Mutating an antibody Fv against a Saccharibacillus DUF2642 protein

An arginine on a helix of the target, a DUF2642 domain-containing protein from Saccharibacillus, lay where aromatic residues from both chains of the starting antibody Fv converged. The site continued along the helical surface and onto a short strand. All structures and changes in binding described here were predicted by computation, not measured.

Target sequence: MERMGQFNRRRGLRREVLGRLYDSWFELAGEPVILTGDEINGEIERKLAYRYLAEKGLLRMSPVGDGSFEVSITVQGIDRIEMTTGENE

Starting design: VH: EVQLQESGPSLVKPSQTLSLTCSVTGDSITFLYWNWIRKFPGNKLEYMGYIFEEDYYNYNPSLKSRISITRDTSKNQYYLQLNSVTTEDTATYYCARSGYFKTLYYWGQGTTLTVSS VL: DVLMTQTPLSLPVSLGDQASISCRSSQSLRKFGGKNYLEWYLQKPGQSPKLLIYKASNRASGVPDRFSGSGSGTDFTLKISRVEAEDLGVYYCFQSAHLPLTFGAGTKLELK

Backbone model:
Amino acid sequence: MERMGQFNRRRGLRREVLGRLYDSWFELAGEPVILTGDEINGEIERKLAYRYLAEKGLLRMSPVGDGSFEVSITVQGIDRIEMTTGENE
Amino acid sequence: EVQLQESGPSLVKPSQTLSLTCSVTGDSITFLYWNWIRKFPGNKLEYMGYIFEEDYYNYNPSLKSRISITRDTSKNQYYLQLNSVTTEDTATYYCARSGYFKTLYYWGQGTTLTVSS
Amino acid sequence: DVLMTQTPLSLPVSLGDQASISCRSSQSLRKFGGKNYLEWYLQKPGQSPKLLIYKASNRASGVPDRFSGSGSGTDFTLKISRVEAEDLGVYYCFQSAHLPLTFGAGTKLELK
């Protein structure tokens, strides 16, 4: 039974999404990143990862009227990444 | 800073399984992406695959039935296993770390494997 | 698989020359955040590959400004404004936008 494997893959995908937004936040000096609708909604597991993180308050996302989204990590999301990597800054 | 070091045999026979170890110092392998790449004679590079977590990994489809990448966080090591090798698997093998966008910032020094009967 | 086509495969130069290497991808490399996920690596003789350029145009730490990357979508160029002896080796483009990740065939930069 691959139930634990599925849990780990879903957690990994959420960590990847949040980690990309973490790096983007520092790269863009705190400005949101513009993501396409395909990035957000093009695959069910990825769509659910973004939704989960938003509901947890770890990212914010807002539509921009052309199918794209403004997305940014929250300070709670930043804290989550930095706690799980063991960084003390 | 982060250092990666490949280790394993330099010679294996056809049909055997290649097993390589990447030993990592200067950072934990618990986070980010841990990759294997190989360079064939003639300087062609092939991306082989990565591990991010035990069940979050990706393999080049050309190798998918033969390749396995695993890790041991307690030893700060990750591993390549390649089954049923042929002379076409003769290459220099590199381990490498990448961030969330898969850019290969840190590479090991490489280990040369010859597959010969 | 995304095919990465590098030209030329061999580039003989004299020191002080400008050099230009082309990389074309079979699919657009524009992905997350509108960026182009194309890297350049240099492998000098006896060394491991080293990152030169990431996201098409950003120089990695410690890379001299005589190296510049440009391009977007499917068409990318690496330029070296004045070749030095330490620049000799094999240059690879690499795409990180689509699985499986793929390298170009390499361009050997060599004297003469």
């Amino acid at each position: 039974m691959e139930r634990m494997g599925q849990f780990n893959r879903r957690r990994g995908l959420r960590r990847e999404v949040l980690g990309r937004l973490y790096d983007s936040w520092f790269e863009l000096a705190g400005e949101p990143v513009i993501l396409t609708g395909d990035e957000i909604n093009g695959e069910i597991e990825r769509k659910l990862a973004y939704r989960y993180l938003a509901e947890k308050g770890l990212l914010r996302m807002s539509p921009v009227g052309d199918g794209s989204f403004e997305v940014s990590i929250t300070v709670q999301g930043i804290d989550r990444i930095e706690m799980t990597t063991g960084e003390n800054e | 800073e982060v250092q990666l070091q490949e280790s394993g045999p330099s010679l294996v026979k056809p049909s055997q399984t290649l097993s390589l170890t990447c030993s990592v110092t200067g950072d934990s392998i618990t986070f980010l992406y841990w990759n294997w790449i190989r360079k064939f004679p003639g300087n062609k590079l092939e991306y082989m695959g990565y591990i991010f977590e035990e069940d979050y990994y990706n393999y080049n489809p050309s190798l998918k039935s033969r390749i396995s990448i695993t890790r041991d966080t307690s030893k700060n090591q990750y591993y390549l296993q390649l089954n049923s090798v042929t002379t076409e698997d003769t290459a220099t093998y590199y381990c490498a770390r990448s961030g969330y966008f898969k850019t290969l910032y840190y590479w090991g020094q490489g280990t040369t494997l010859t597959v010969s009967s | 698989d995304v095919l990465m086509t590098q030209t030329p495969l061999s580039l003989p130069v004299s020191l002080g020359d400008q050099a230009s290497i082309s990389c074309r991808s079979s699919q657009s490399l524009r992905k997350f955040g509108g960026k182009n996920y194309l890297e350049w690596y240099l492998q000098k003789p006896g060394q491991s590959p080293k990152l030169l350029i990431y996201k098409a145009s950003n120089r990695a730490s410690g890379v001299p400004d005589r190296f510049s990357g440009s391009g977007s979508g499917t068409d990318f160029t690496l330029k070296i404004s004045r070749v030095e002896a330490e620049d000799l080796g094999v240059y690879y483009c690499f795409q990180s936008a689509h699985l499986p990740l793929t390298f170009g065939a390499g361009t050997k930069l060599e004297l003469k």

Binder residues carry the prefix H: (heavy chain) or L: (light chain), and target residues have none. Numbering is sequential along each chain and follows no antibody convention. Each mutation was made on the current lead, which at first was the starting design.

Trial 1. H:Y100→R replaced a CDR-H3 tyrosine that packed against G19 and R20 and made a backbone hydrogen bond to R20. With this mutation applied, predicted binding was greatly reduced, and no reliable pose emerged. Arginine probably could not cover the helix as the flat ring had, and it brought positive charge close to R20.

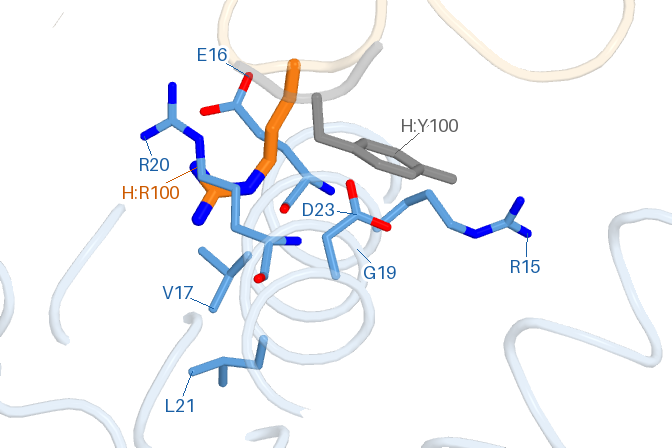
H:Y100→R overlaid on the earlier pose near G19 and R20, with the old side chain in gray, the new one in orange and target residues in blue. The close-ups each come from a single predicted structure, whose polar contacts are dashed; the text counts only contacts that most of the models share.

Trial 2. H:Y56→R removed a CDR-H2 ring that rested on G12 and E16 and hydrogen-bonded to E16. The mutation strongly disfavored binding in the model, leaving the placement of the Fv uncertain. Arginine can pair with glutamate, but this position seemed to need a ring over the surface that glycine leaves exposed.

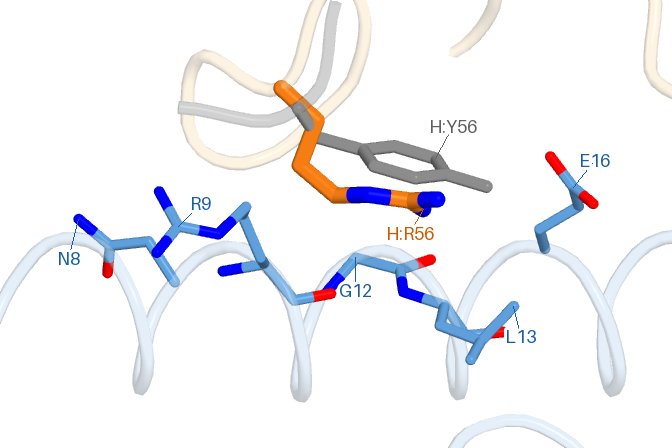
H:Y56→R overlaid on the earlier pose, beside R9, G12, L13 and E16.

Trial 3. L:G33→V added a branched side chain in CDR-L1, where glycine grazed the target strand at V33, I34 and L35. The predicted hold on the target became far looser, with no dependable pose. There may have been no room for a side chain, or the loop may have needed backbone angles that only glycine adopts easily.

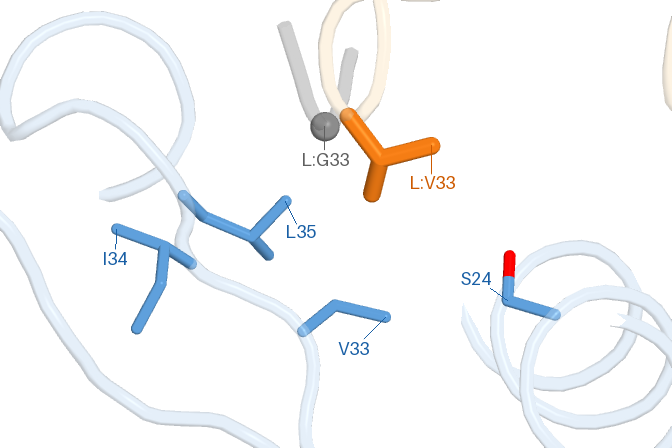
L:G33→V beside target residues V33, I34 and L35.

Trial 4. H:F101→Y added a hydroxyl to a CDR-H3 ring that packed on R20. Computed binding fell sharply, and the complex could not be modelled with confidence. A plausible cause was that the ring tip occupied a space unable to accommodate a polar group.

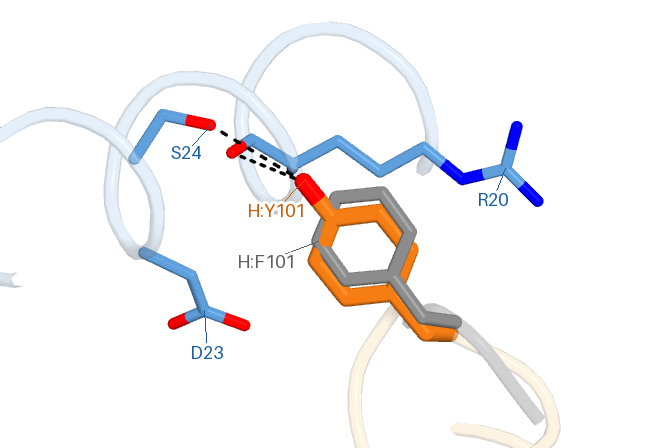
H:F101→Y near R20, D23 and S24.

Trial 5. H:F31→W enlarged a CDR-H1 ring that lay against T84 and T85, near the target's C-terminus. The mutation had an essentially neutral influence on predicted binding and was not kept. Tryptophan packed on T85 alone, suggesting that extra aromatic surface had little to offer here.

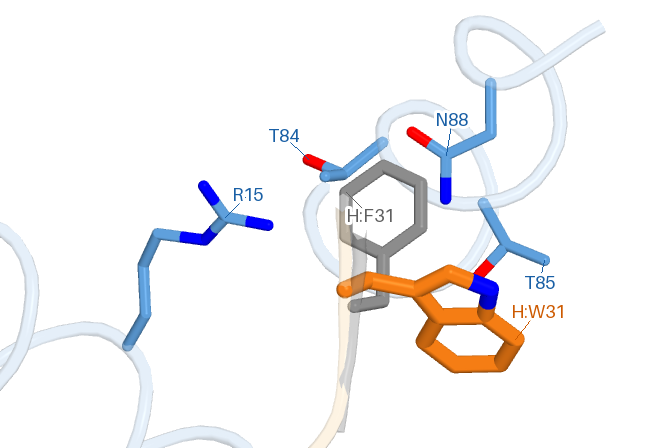
H:F31→W near R15, T84 and T85.

Trial 6. H:E54→P changed a CDR-H2 glutamate that had no consistent contact with the target. The modelled hold became tighter, and this variant became the current lead. Proline only brushed N8, too little to explain the gain. It may instead have stiffened the loop carrying H:D55 and H:Y56.

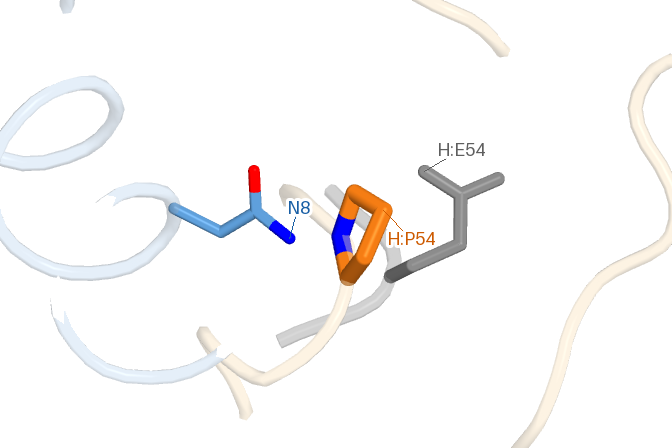
H:E54→P beside N8.

Trial 7. L:F32→G deleted a CDR-L1 side chain that packed on R20, L21, L35 and E39. Without it, binding was expected to be much weaker, and no convincing pose was found. The ring had bridged the target's helix and strand, and its removal probably left that largely nonpolar patch unfilled.

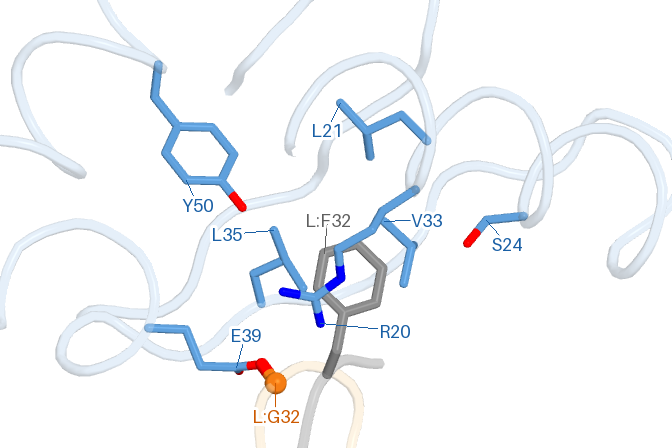
L:F32→G among R20, L21, L35 and E39.

Trial 8. H:F101→M exchanged the ring on R20 for a flexible nonpolar chain. This disfavored predicted binding. Methionine still packed on R20, but neighboring H:Y100 lost its packing on E16. Together with trial 4, this suggested a preference for a flat, rigid side chain without a polar tip.

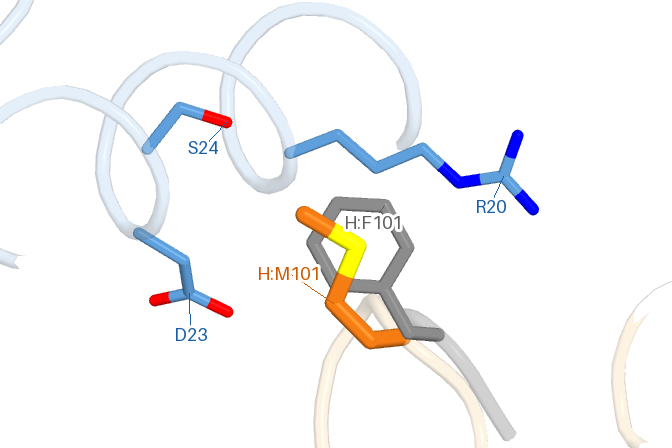
H:F101→M near R20, D23 and S24.

Trial 9. H:F31→R put a charged residue in place of a ring that, in the current lead, only skimmed R15 and T84. The computed hold tightened, and the mutation was carried forward with H:E54→P. Arginine packed on T85, while H:Y56 lost its packing on R9 and L13. These contacts did not explain the gain, although a polar side chain may suit this peripheral position better than either aromatic ring.

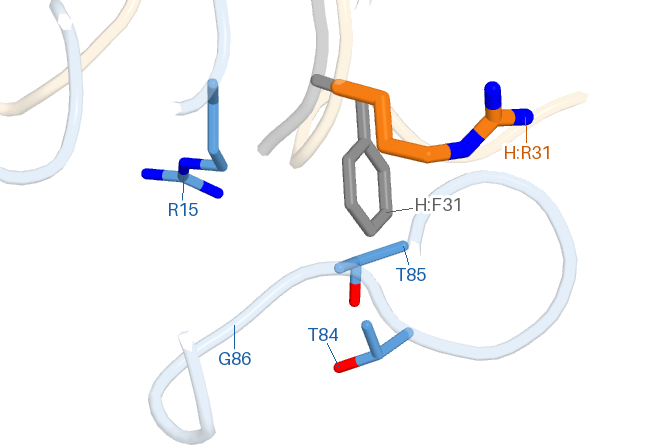
H:F31→R near R15, T84 and T85.

Trial 10. H:F52→L replaced a CDR-H2 ring lying on G12 and R15. With leucine there, predicted binding was reduced. The same residues were contacted, and the variant even gained a backbone hydrogen bond from H:T30 to R15 and packing of H:Y56 on L13. Branched leucine perhaps fitted the flat surface at G12 less closely than phenylalanine.

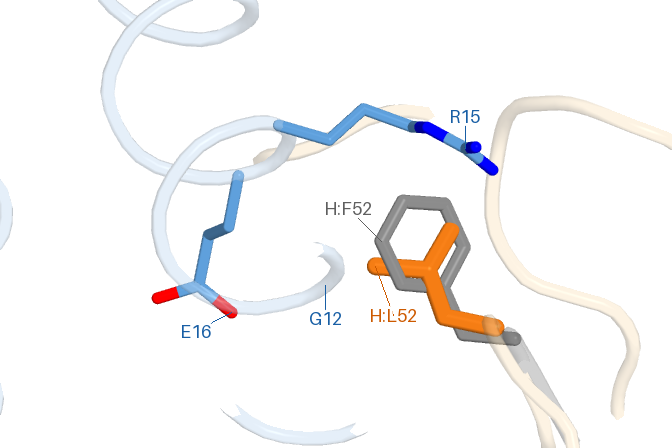
H:F52→L beside G12, R15 and E16.

Trial 11. L:F32→W enlarged the ring that now packed on R20, L21, V33 and L35. The mutation was computed to disfavor binding. Tryptophan kept those contacts, reached E39 and hydrogen-bonded to S24, so the contacts alone did not account for the decline. Given trial 7, the patch seemed to need filling, but by something no larger than phenylalanine.

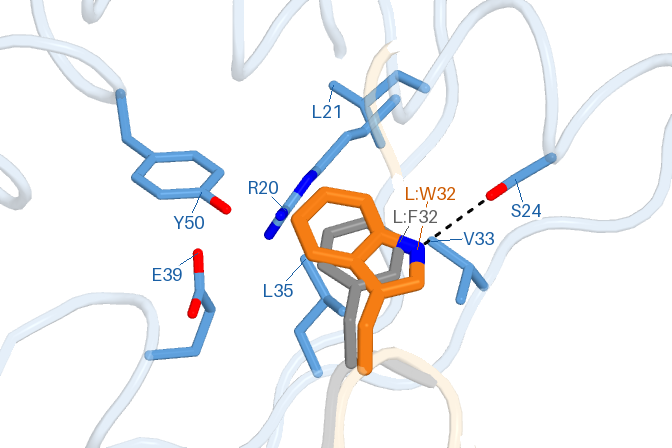
L:F32→W among R20, L21, S24, V33, L35 and E39.

Trial 12. L:K31→Y altered a CDR-L1 lysine with no stable target contact. The predicted hold loosened. Tyrosine formed a hydrogen bond to R20, and the reason for the loss was unclear. The new bond may have disturbed the way R20 sat among the surrounding rings.

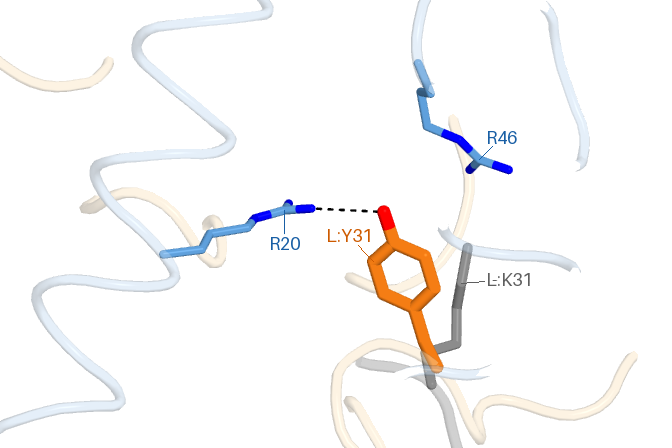
L:K31→Y near R20 and R46.

Trial 13. L:G33→D placed a carboxylate where glycine lightly touched target V33, I34 and L35. Modelled binding was greatly reduced, and no trustworthy pose remained. Since nonpolar valine had fared similarly, crowding or loop geometry was a likelier cause than charge alone.

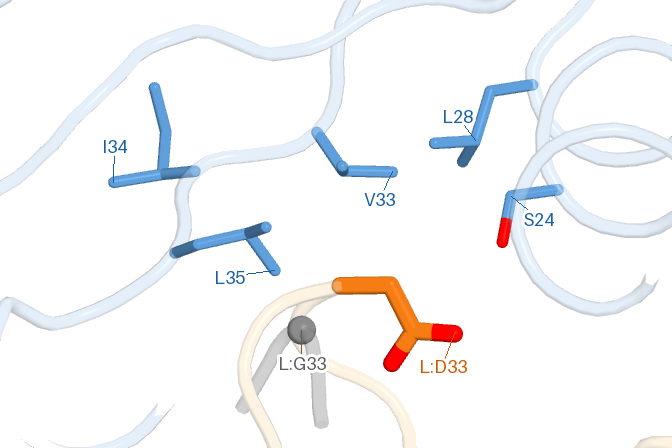
L:G33→D beside target residues V33, I34 and L35.

Trial 14. H:Y33→F removed the hydroxyl from a CDR-H1 tyrosine that both packed on and hydrogen-bonded to E16. The mutation favored predicted binding and joined the current lead. Phenylalanine kept the packing without the bond, and H:Y56 regained contact with R9 and L13. Because E16 also had polar partners in H:Y56 and H:K102, the hydroxyl was probably dispensable, and losing it may have let the rings settle more closely.

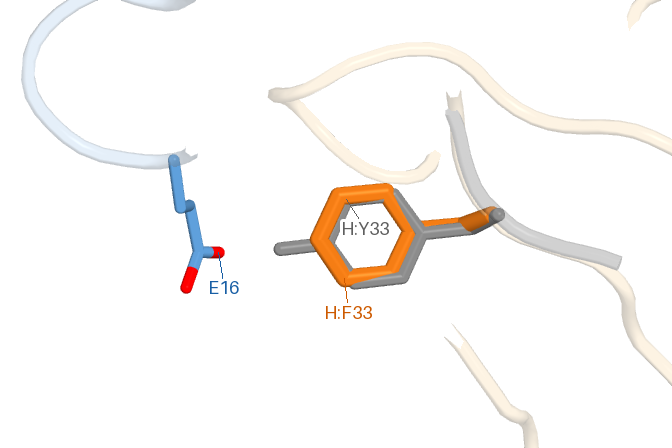
H:Y33→F beside E16.

Trial 15. H:T30→L changed a CDR-H1 residue that made a backbone hydrogen bond to R15. The computed hold was neither clearly tighter nor looser, so threonine stayed. Leucine made only glancing contact with R15, which suggested that the bond contributed little.

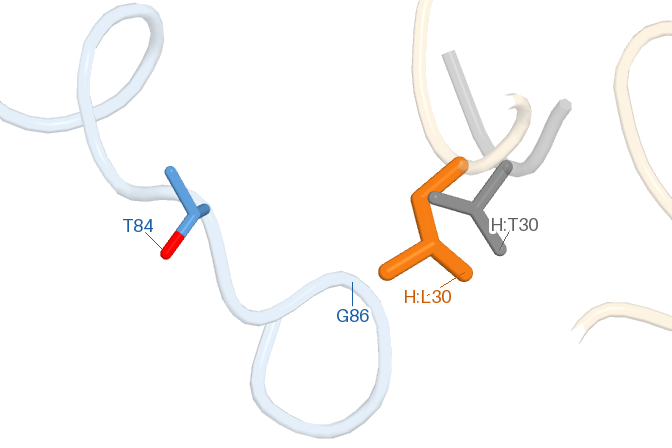
H:T30→L near T84 and G86.

The best design was that of trial 14, combining H:E54→P, H:F31→R and H:Y33→F. It was predicted to bind far better than the starting design, and its interface was modelled with confidence.

Final design: VH: EVQLQESGPSLVKPSQTLSLTCSVTGDSITRLFWNWIRKFPGNKLEYMGYIFEPDYYNYNPSLKSRISITRDTSKNQYYLQLNSVTTEDTATYYCARSGYFKTLYYWGQGTTLTVSS VL: DVLMTQTPLSLPVSLGDQASISCRSSQSLRKFGGKNYLEWYLQKPGQSPKLLIYKASNRASGVPDRFSGSGSGTDFTLKISRVEAEDLGVYYCFQSAHLPLTFGAGTKLELK

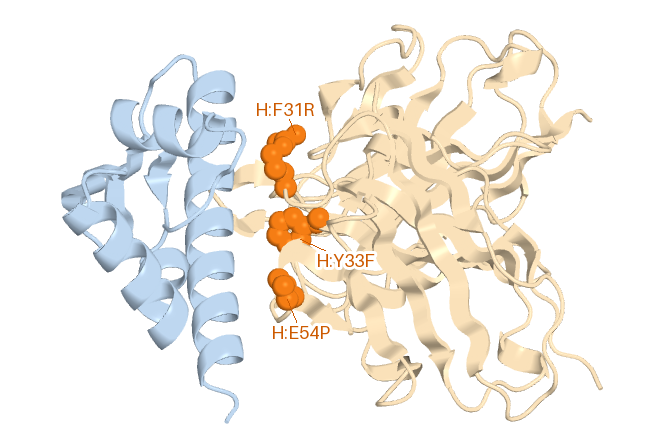
The final complex, with the target in pale blue, the binder in pale orange and the side chains that differ from the start as orange spheres.

Against this target, the predictions favor aromatic rings laid along the helix from G12 to R20: phenylalanine at H:33, H:52 and H:101, and tyrosine at H:56 and H:100. They also favor phenylalanine at L:32, spanning helix and strand, with glycine next to it at L:33. At the margins, they prefer proline at H:54, arginine at H:31 and lysine over tyrosine at L:31. The final model also contained salt bridges from H:E53 to R15, H:K102 to E16 and L:K55 to E27, and a hydrogen bond from H:D55 to N8, though no trial tested these positions.

The predictions argue against replacing the central rings with charged or aliphatic side chains, adding a hydroxyl at H:101, shrinking or enlarging L:F32, or giving L:G33 a side chain. Close fit appeared to matter more than additional hydrogen bonds.